# Side-chain replacements in a minibinder against a DUF2505 protein

The target is a DUF2505 domain-containing protein from Myxococcota.

Target sequence: MGKFTLTHEINCNLETFWKLFLDKTFNEELYRKELGFPEFTITEQVETATEIIRRSAGKPKMNLPGPVEKLLGSGFRYTEEGRLNKATNVWTFKLTPSTLADKMRNEGVVRAEAIGDNKVRRIAEITIEAKVFGVGGMLESSAEKELRQGWELSAVFMNKWIAQGKTA

Starting minibinder: MTKEERREEFKKILVKLIDALLEKAERDKKNREEILDQALAVILIGSLALKHGDEKMYDKLTDFYKQVIKEAAEEEARQ

All structures and binding outcomes described here come from computation, not measurement.

## Trial 1: S47->L + K51->R

On the binder's second helix, S47 touches target M62 and L64 and hydrogen-bonds to the N63 backbone, while K51 forms a salt bridge with target E146. Predicted binding is much weaker after the replacements, and no reliable complex emerges. Arginine keeps the charge, whereas leucine adds bulk and cannot make the serine's hydrogen bond, but either could be responsible.

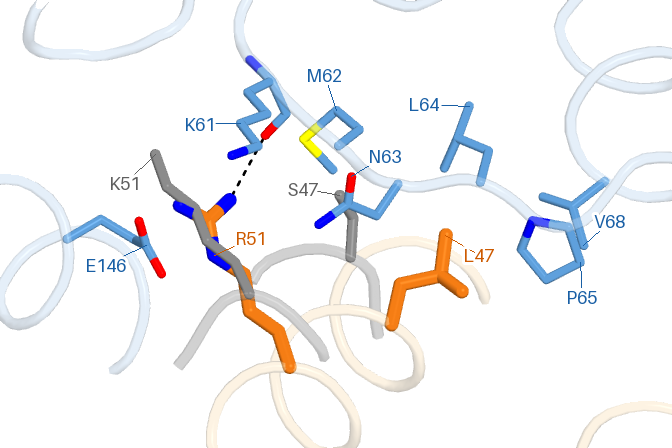
S47->L + K51->R near target M62, N63, L64 and E146, with old side chains gray, new ones orange and target residues blue. Only one of the repeated predictions is pictured each time, with dashes for its possible hydrogen bonds; the text follows the consensus of the predictions, so the two can differ.

## Trial 2: L48->F + K51->M

Binder L48 rests against target S142 and E146, beside the K51 salt bridge. This variant is predicted to bind far worse, with an uncertain placement. Methionine cannot pair with the glutamate's charge, and phenylalanine may crowd the target helix.

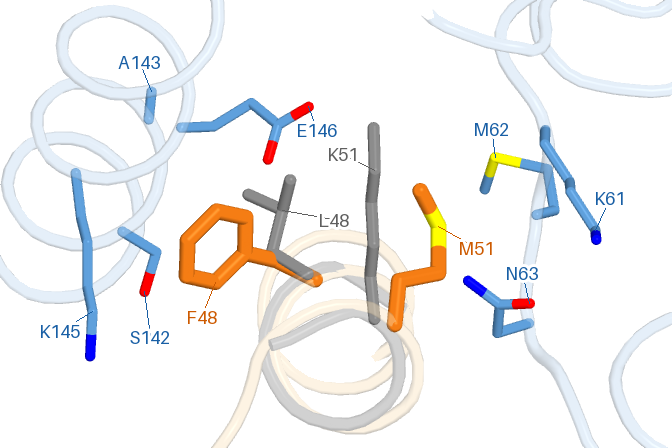
L48->F + K51->M laid onto the earlier pose, near target S142, K145 and E146.

## Trial 3: I18->W + F64->Q

I18, on the binder's first helix, grazes target V68 and L71; F64, on the third, covers target V135 and M138. The modelled interaction gets weaker. W18 packs against both of its neighbours, but binder L22 loses L71, and Q64 retains only M138. Poorer cover of these nonpolar patches may outweigh the tryptophan's gains.

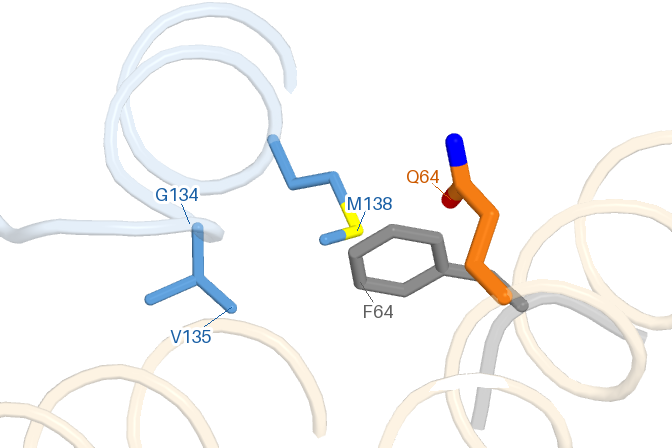
F64->Q beside target V135 and M138.

## Trial 4: V15->Y + E34->F

Binder V15 touches target P65, and binder E34 lies against target F133. The modelled interface deteriorates sharply. Y15 reaches both P65 and V68, but the binder shifts: its K11 and L14 leave P65, and D37 trades packing on target L100 for hydrogen bonds to T99. F34 finds no lasting partner. The bulky tyrosine may be levering the first helix away.

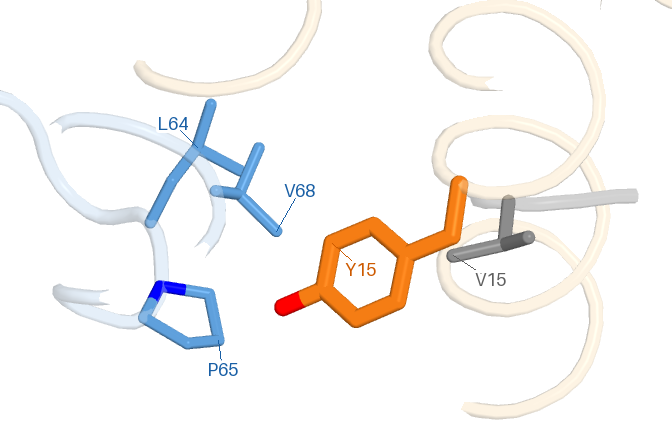
V15->Y beside target P65 and V68.

## Trial 5: D37->R + L48->I

Binder D37 touches target L100 and forms a salt bridge with K103, while binder L48 meets S142 and E146. The pair is predicted to bind much worse, and the complex is poorly defined. Arginine facing a lysine would turn attraction into repulsion, although isoleucine's different branching could also contribute.

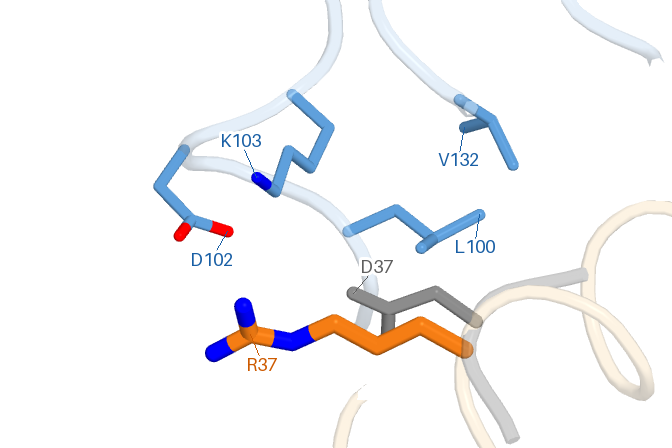
D37->R near target L100, D102 and K103.

## Trial 6: D37->I + V42->D

Along with the salt-bridging D37, this trial replaces binder V42, which only brushes target V135. Predicted binding is far weaker. I37 touches L100 and K103 but offers no charge, and D42 puts a carboxylate near nonpolar V135. Binder Q38 and S47 also lose their hydrogen bonds to the target backbone. Both replacements plausibly mismatch their surroundings.

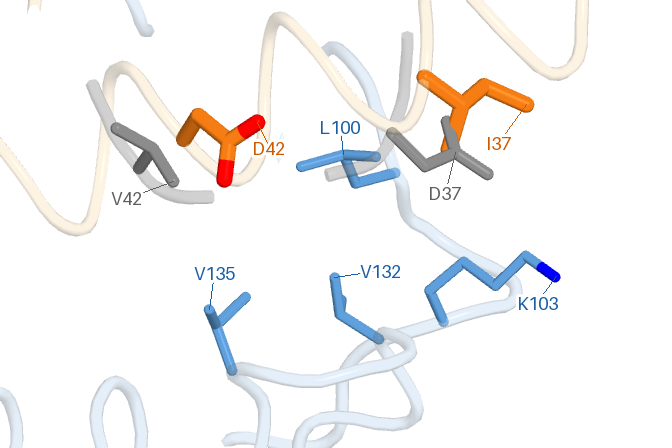
D37->I + V42->D near target L100, K103 and V135.

## Trial 7: I45->Q

Binder I45 sits against target M138 and L139. Predicted binding is essentially unchanged, and the starting design remains the running best. Glutamine keeps both contacts and hydrogen-bonds to the M138 backbone, which may offset the cost of bringing a polar group to this surface.

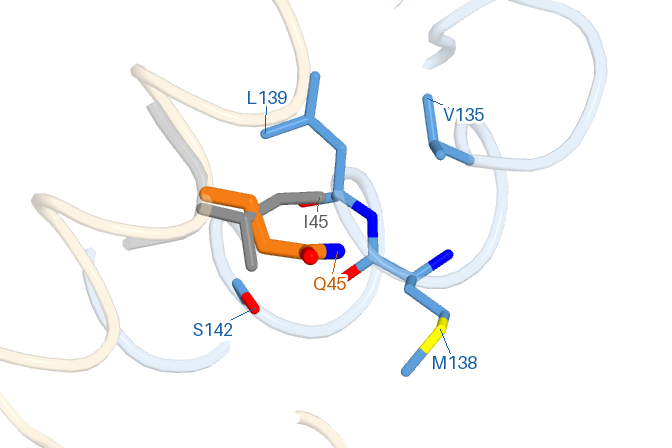
I45->Q beside target M138 and L139.

## Trial 8: K60->E + I69->L

On the binder's third helix, K60 skims target M138 and I69 has no regular target partner. The modelled interaction gets stronger, and this variant becomes the running best. E60 lies marginally within reach of target K145, while L69 stays off the interface. Binder Q38 gains contact with V135, and the S47 hydrogen bond moves from the N63 backbone to M62. A negative charge may suit the nearby lysine, though no salt bridge appears and the two replacements are not separated.

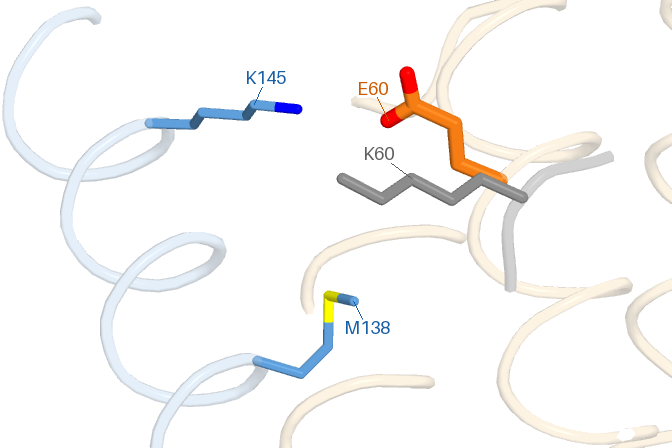
K60->E near target M138 and K145.

## Trial 9: E9->R + I35->T

Neither E9, on the binder's first helix, nor I35, on its second, consistently touches the target. The variant is predicted to bind better, so both replacements join the running best. The new residues also stay clear of the target, and the contacts offer no explanation.

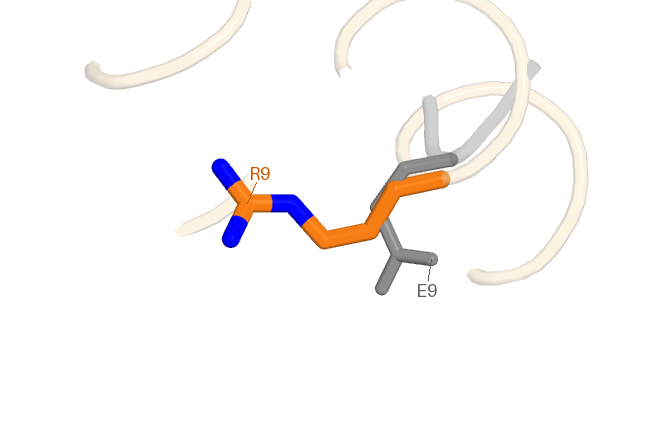
E9->R, with no target residue close enough to draw.

## Trial 10: A41->F + L44->V

In the binder's second helix, A41 touches target V132, and L44 reaches F76 and L139. Predicted binding becomes much weaker, with no dependable arrangement of the two proteins. Valine is shorter and less suited to a helix than leucine, so it may fall short of these hydrophobic partners. The phenylalanine's share is unknown.

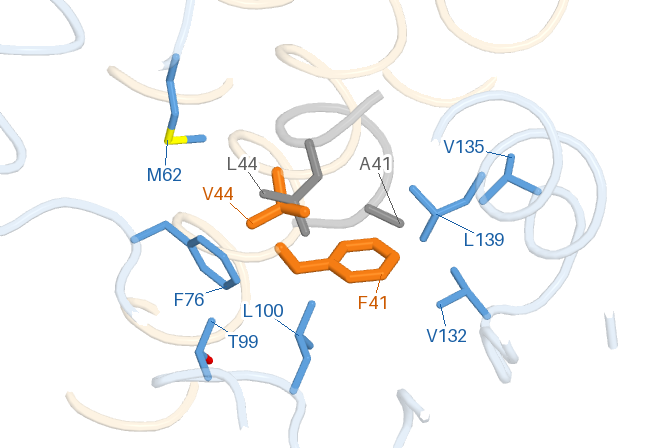
A41->F + L44->V near target F76, V132 and L139.

## Trial 11: E34->A + I45->Q

Binder E34 leans on target F133, and binder I45 on M138 and L139. The modelled interface deteriorates. Q45 repeats its earlier contacts, A34 loses F133, and binder L44 loses L139. Since I45->Q alone was neutral, shortening E34 is the likelier cause, although the running best has changed since that trial.

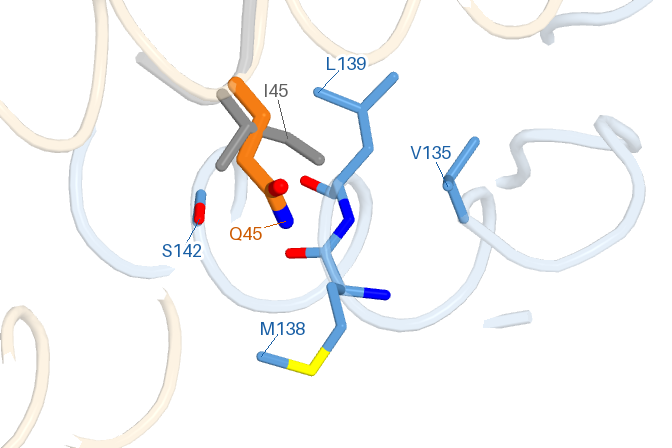
I45->Q beside target M138 and L139.

## Trial 12: A41->Y + I43->Y

Binder A41 meets only target V132, while binder I43 contacts L64, V68 and L72. Predicted binding stays about level, and neither replacement is kept. Y41 spreads across target residues including L100, M104, V132, V135 and L139, and hydrogen-bonds to the K103 backbone. Y43 adds M62, which binder S47 no longer packs against. The wider contact brings no net gain, but the fit of a ring at position 41 suggests that bulk there does not by itself explain trial 10.

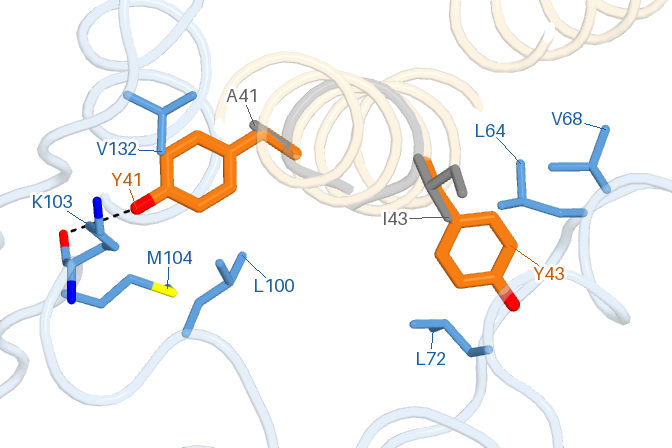
A41->Y + I43->Y among target L64, V68, L72, L100, K103 and V132.

## Trial 13: L14->R + V42->A

Binder L14 rests on target P65, and binder V42 is at the fringe of V135. This variant is predicted to bind worse. R14 keeps P65 and hydrogen-bonds to the N63 backbone, while A42 falls out of contact. Binder K11 loses P65, and I43 loses L64 and L72. The new bond probably fails to repay the lost nonpolar packing.

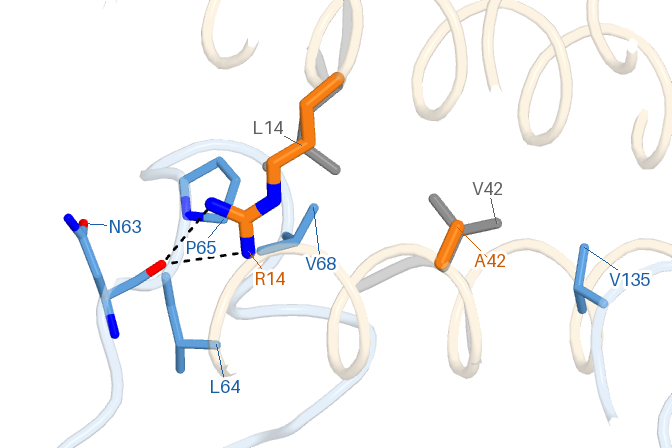
L14->R + V42->A near target N63, L64, P65 and V135.

## Trial 14: L22->A + E34->Y

Binder L22 contacts target L71, and binder E34 contacts F133. The modelled interaction gets much weaker. Both new residues keep those partners, but binder Q38 loses V135 and its hydrogen bond to the F133 backbone. Tyrosine may disturb this neighbour, and alanine offers L71 less hydrophobic surface.

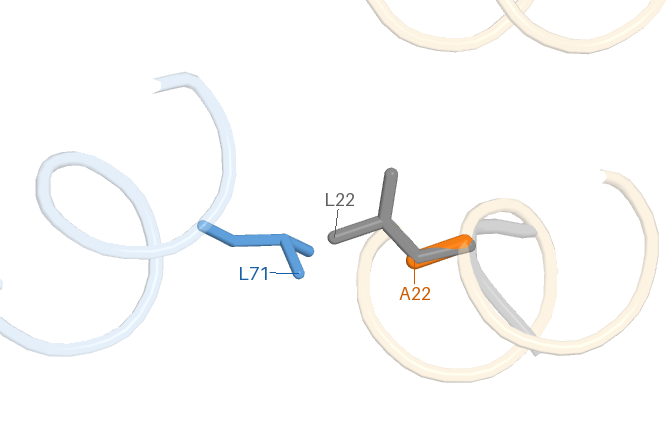
L22->A beside target L71, with the old binder laid onto the new pose.

## Trial 15: A41->S + F64->Y

Binder A41 faces target V132, and binder F64 faces V135 and M138. With these replacements, predicted binding is far weaker and no convincing complex forms. Each adds a hydroxyl at a nonpolar contact, where it may shed water without finding a hydrogen-bond partner. Y41 does find one in trial 12, but serine has much less reach.

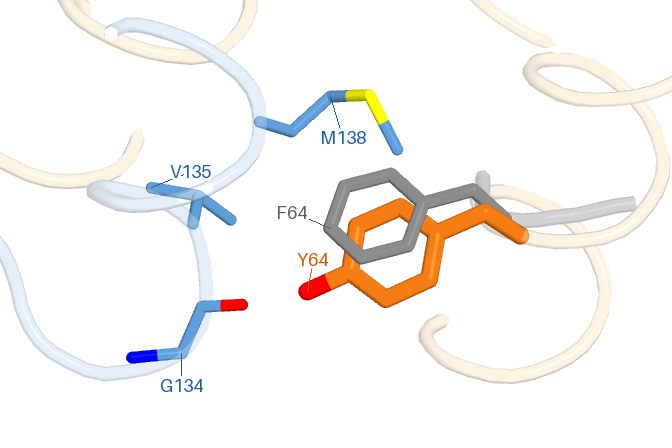
F64->Y laid onto the earlier pose, beside target V135 and M138.

## Trial 16: E23->D

E23, on the binder's first helix, makes no persistent target contact. The modelled interaction is little affected, and the running best stands. Aspartate keeps the charge and likewise stays off the interface.

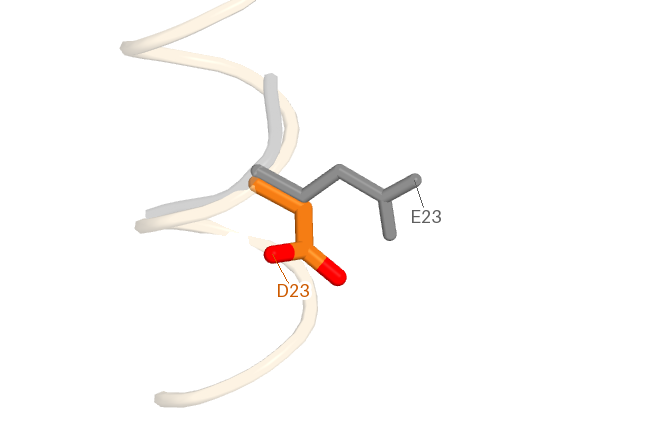
E23->D, with no target residue close enough to draw.

## Trial 17: Y58->L

Y58, on the binder's third helix, has no regular contact with the target. The modelled interface improves, and the replacement is kept. L58 also stays off the target, but binder S47 regains its hydrogen bond to N63, K51 packs against E146 and H52 against K145. Meanwhile, L44 loses L139 and H52 its hydrogen bond to Q149. An adjustment within the binder may explain the gain.

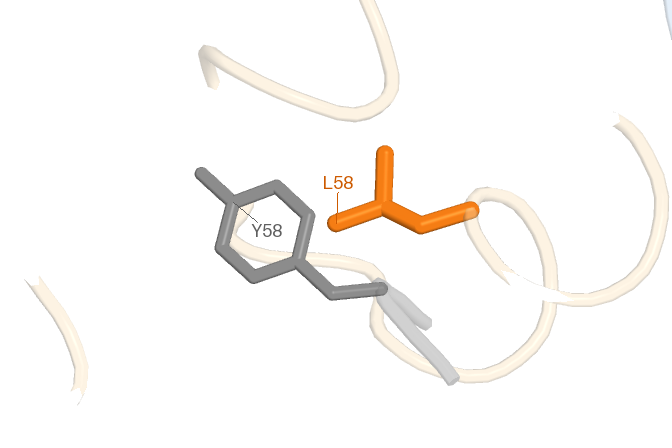
Y58->L, with no target residue close enough to draw.

## What the target favors

The best design overall carries E9->R + I35->T + Y58->L + K60->E + I69->L and is predicted to bind far better than the start.

Final minibinder: MTKEERRERFKKILVKLIDALLEKAERDKKNREETLDQALAVILIGSLALKHGDEKMLDELTDFYKQVLKEAAEEEARQ

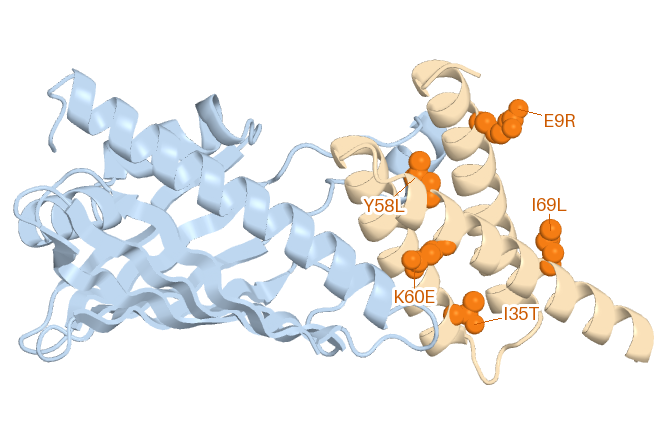
The final complex, with the target pale blue, the binder pale orange and the replaced side chains as orange spheres.

The predictions favor keeping a hydrophobic centre on the binder's second helix: L40 on target L100, A41 on V132, I43 on L64, V68 and L72, L44 on F76, and I45 on M138 and L139. The flanking helices extend it, with binder L14 and V15 on P65, L22 on L71, and L61 and F64 on M138. Glutamine at 45 and paired tyrosines at 41 and 43 are tolerated without benefit.

Around this centre, the predictions favor matched polar groups: acidic binder residues at 37 and 54 for target K103 and K145, lysine at 51 for E146, and Q38 and S47 bonding to the target backbone. They also favor retaining binder E34 against F133 and L48 against S142 and E146.

The modelled results argue against breaking salt bridges, shortening hydrophobic contacts, or placing unpartnered polar groups against nonpolar surfaces, though these lessons come from paired replacements. Extra contacts alone do not ensure stronger predicted binding, and every retained replacement lies at the edge of the interface or outside it.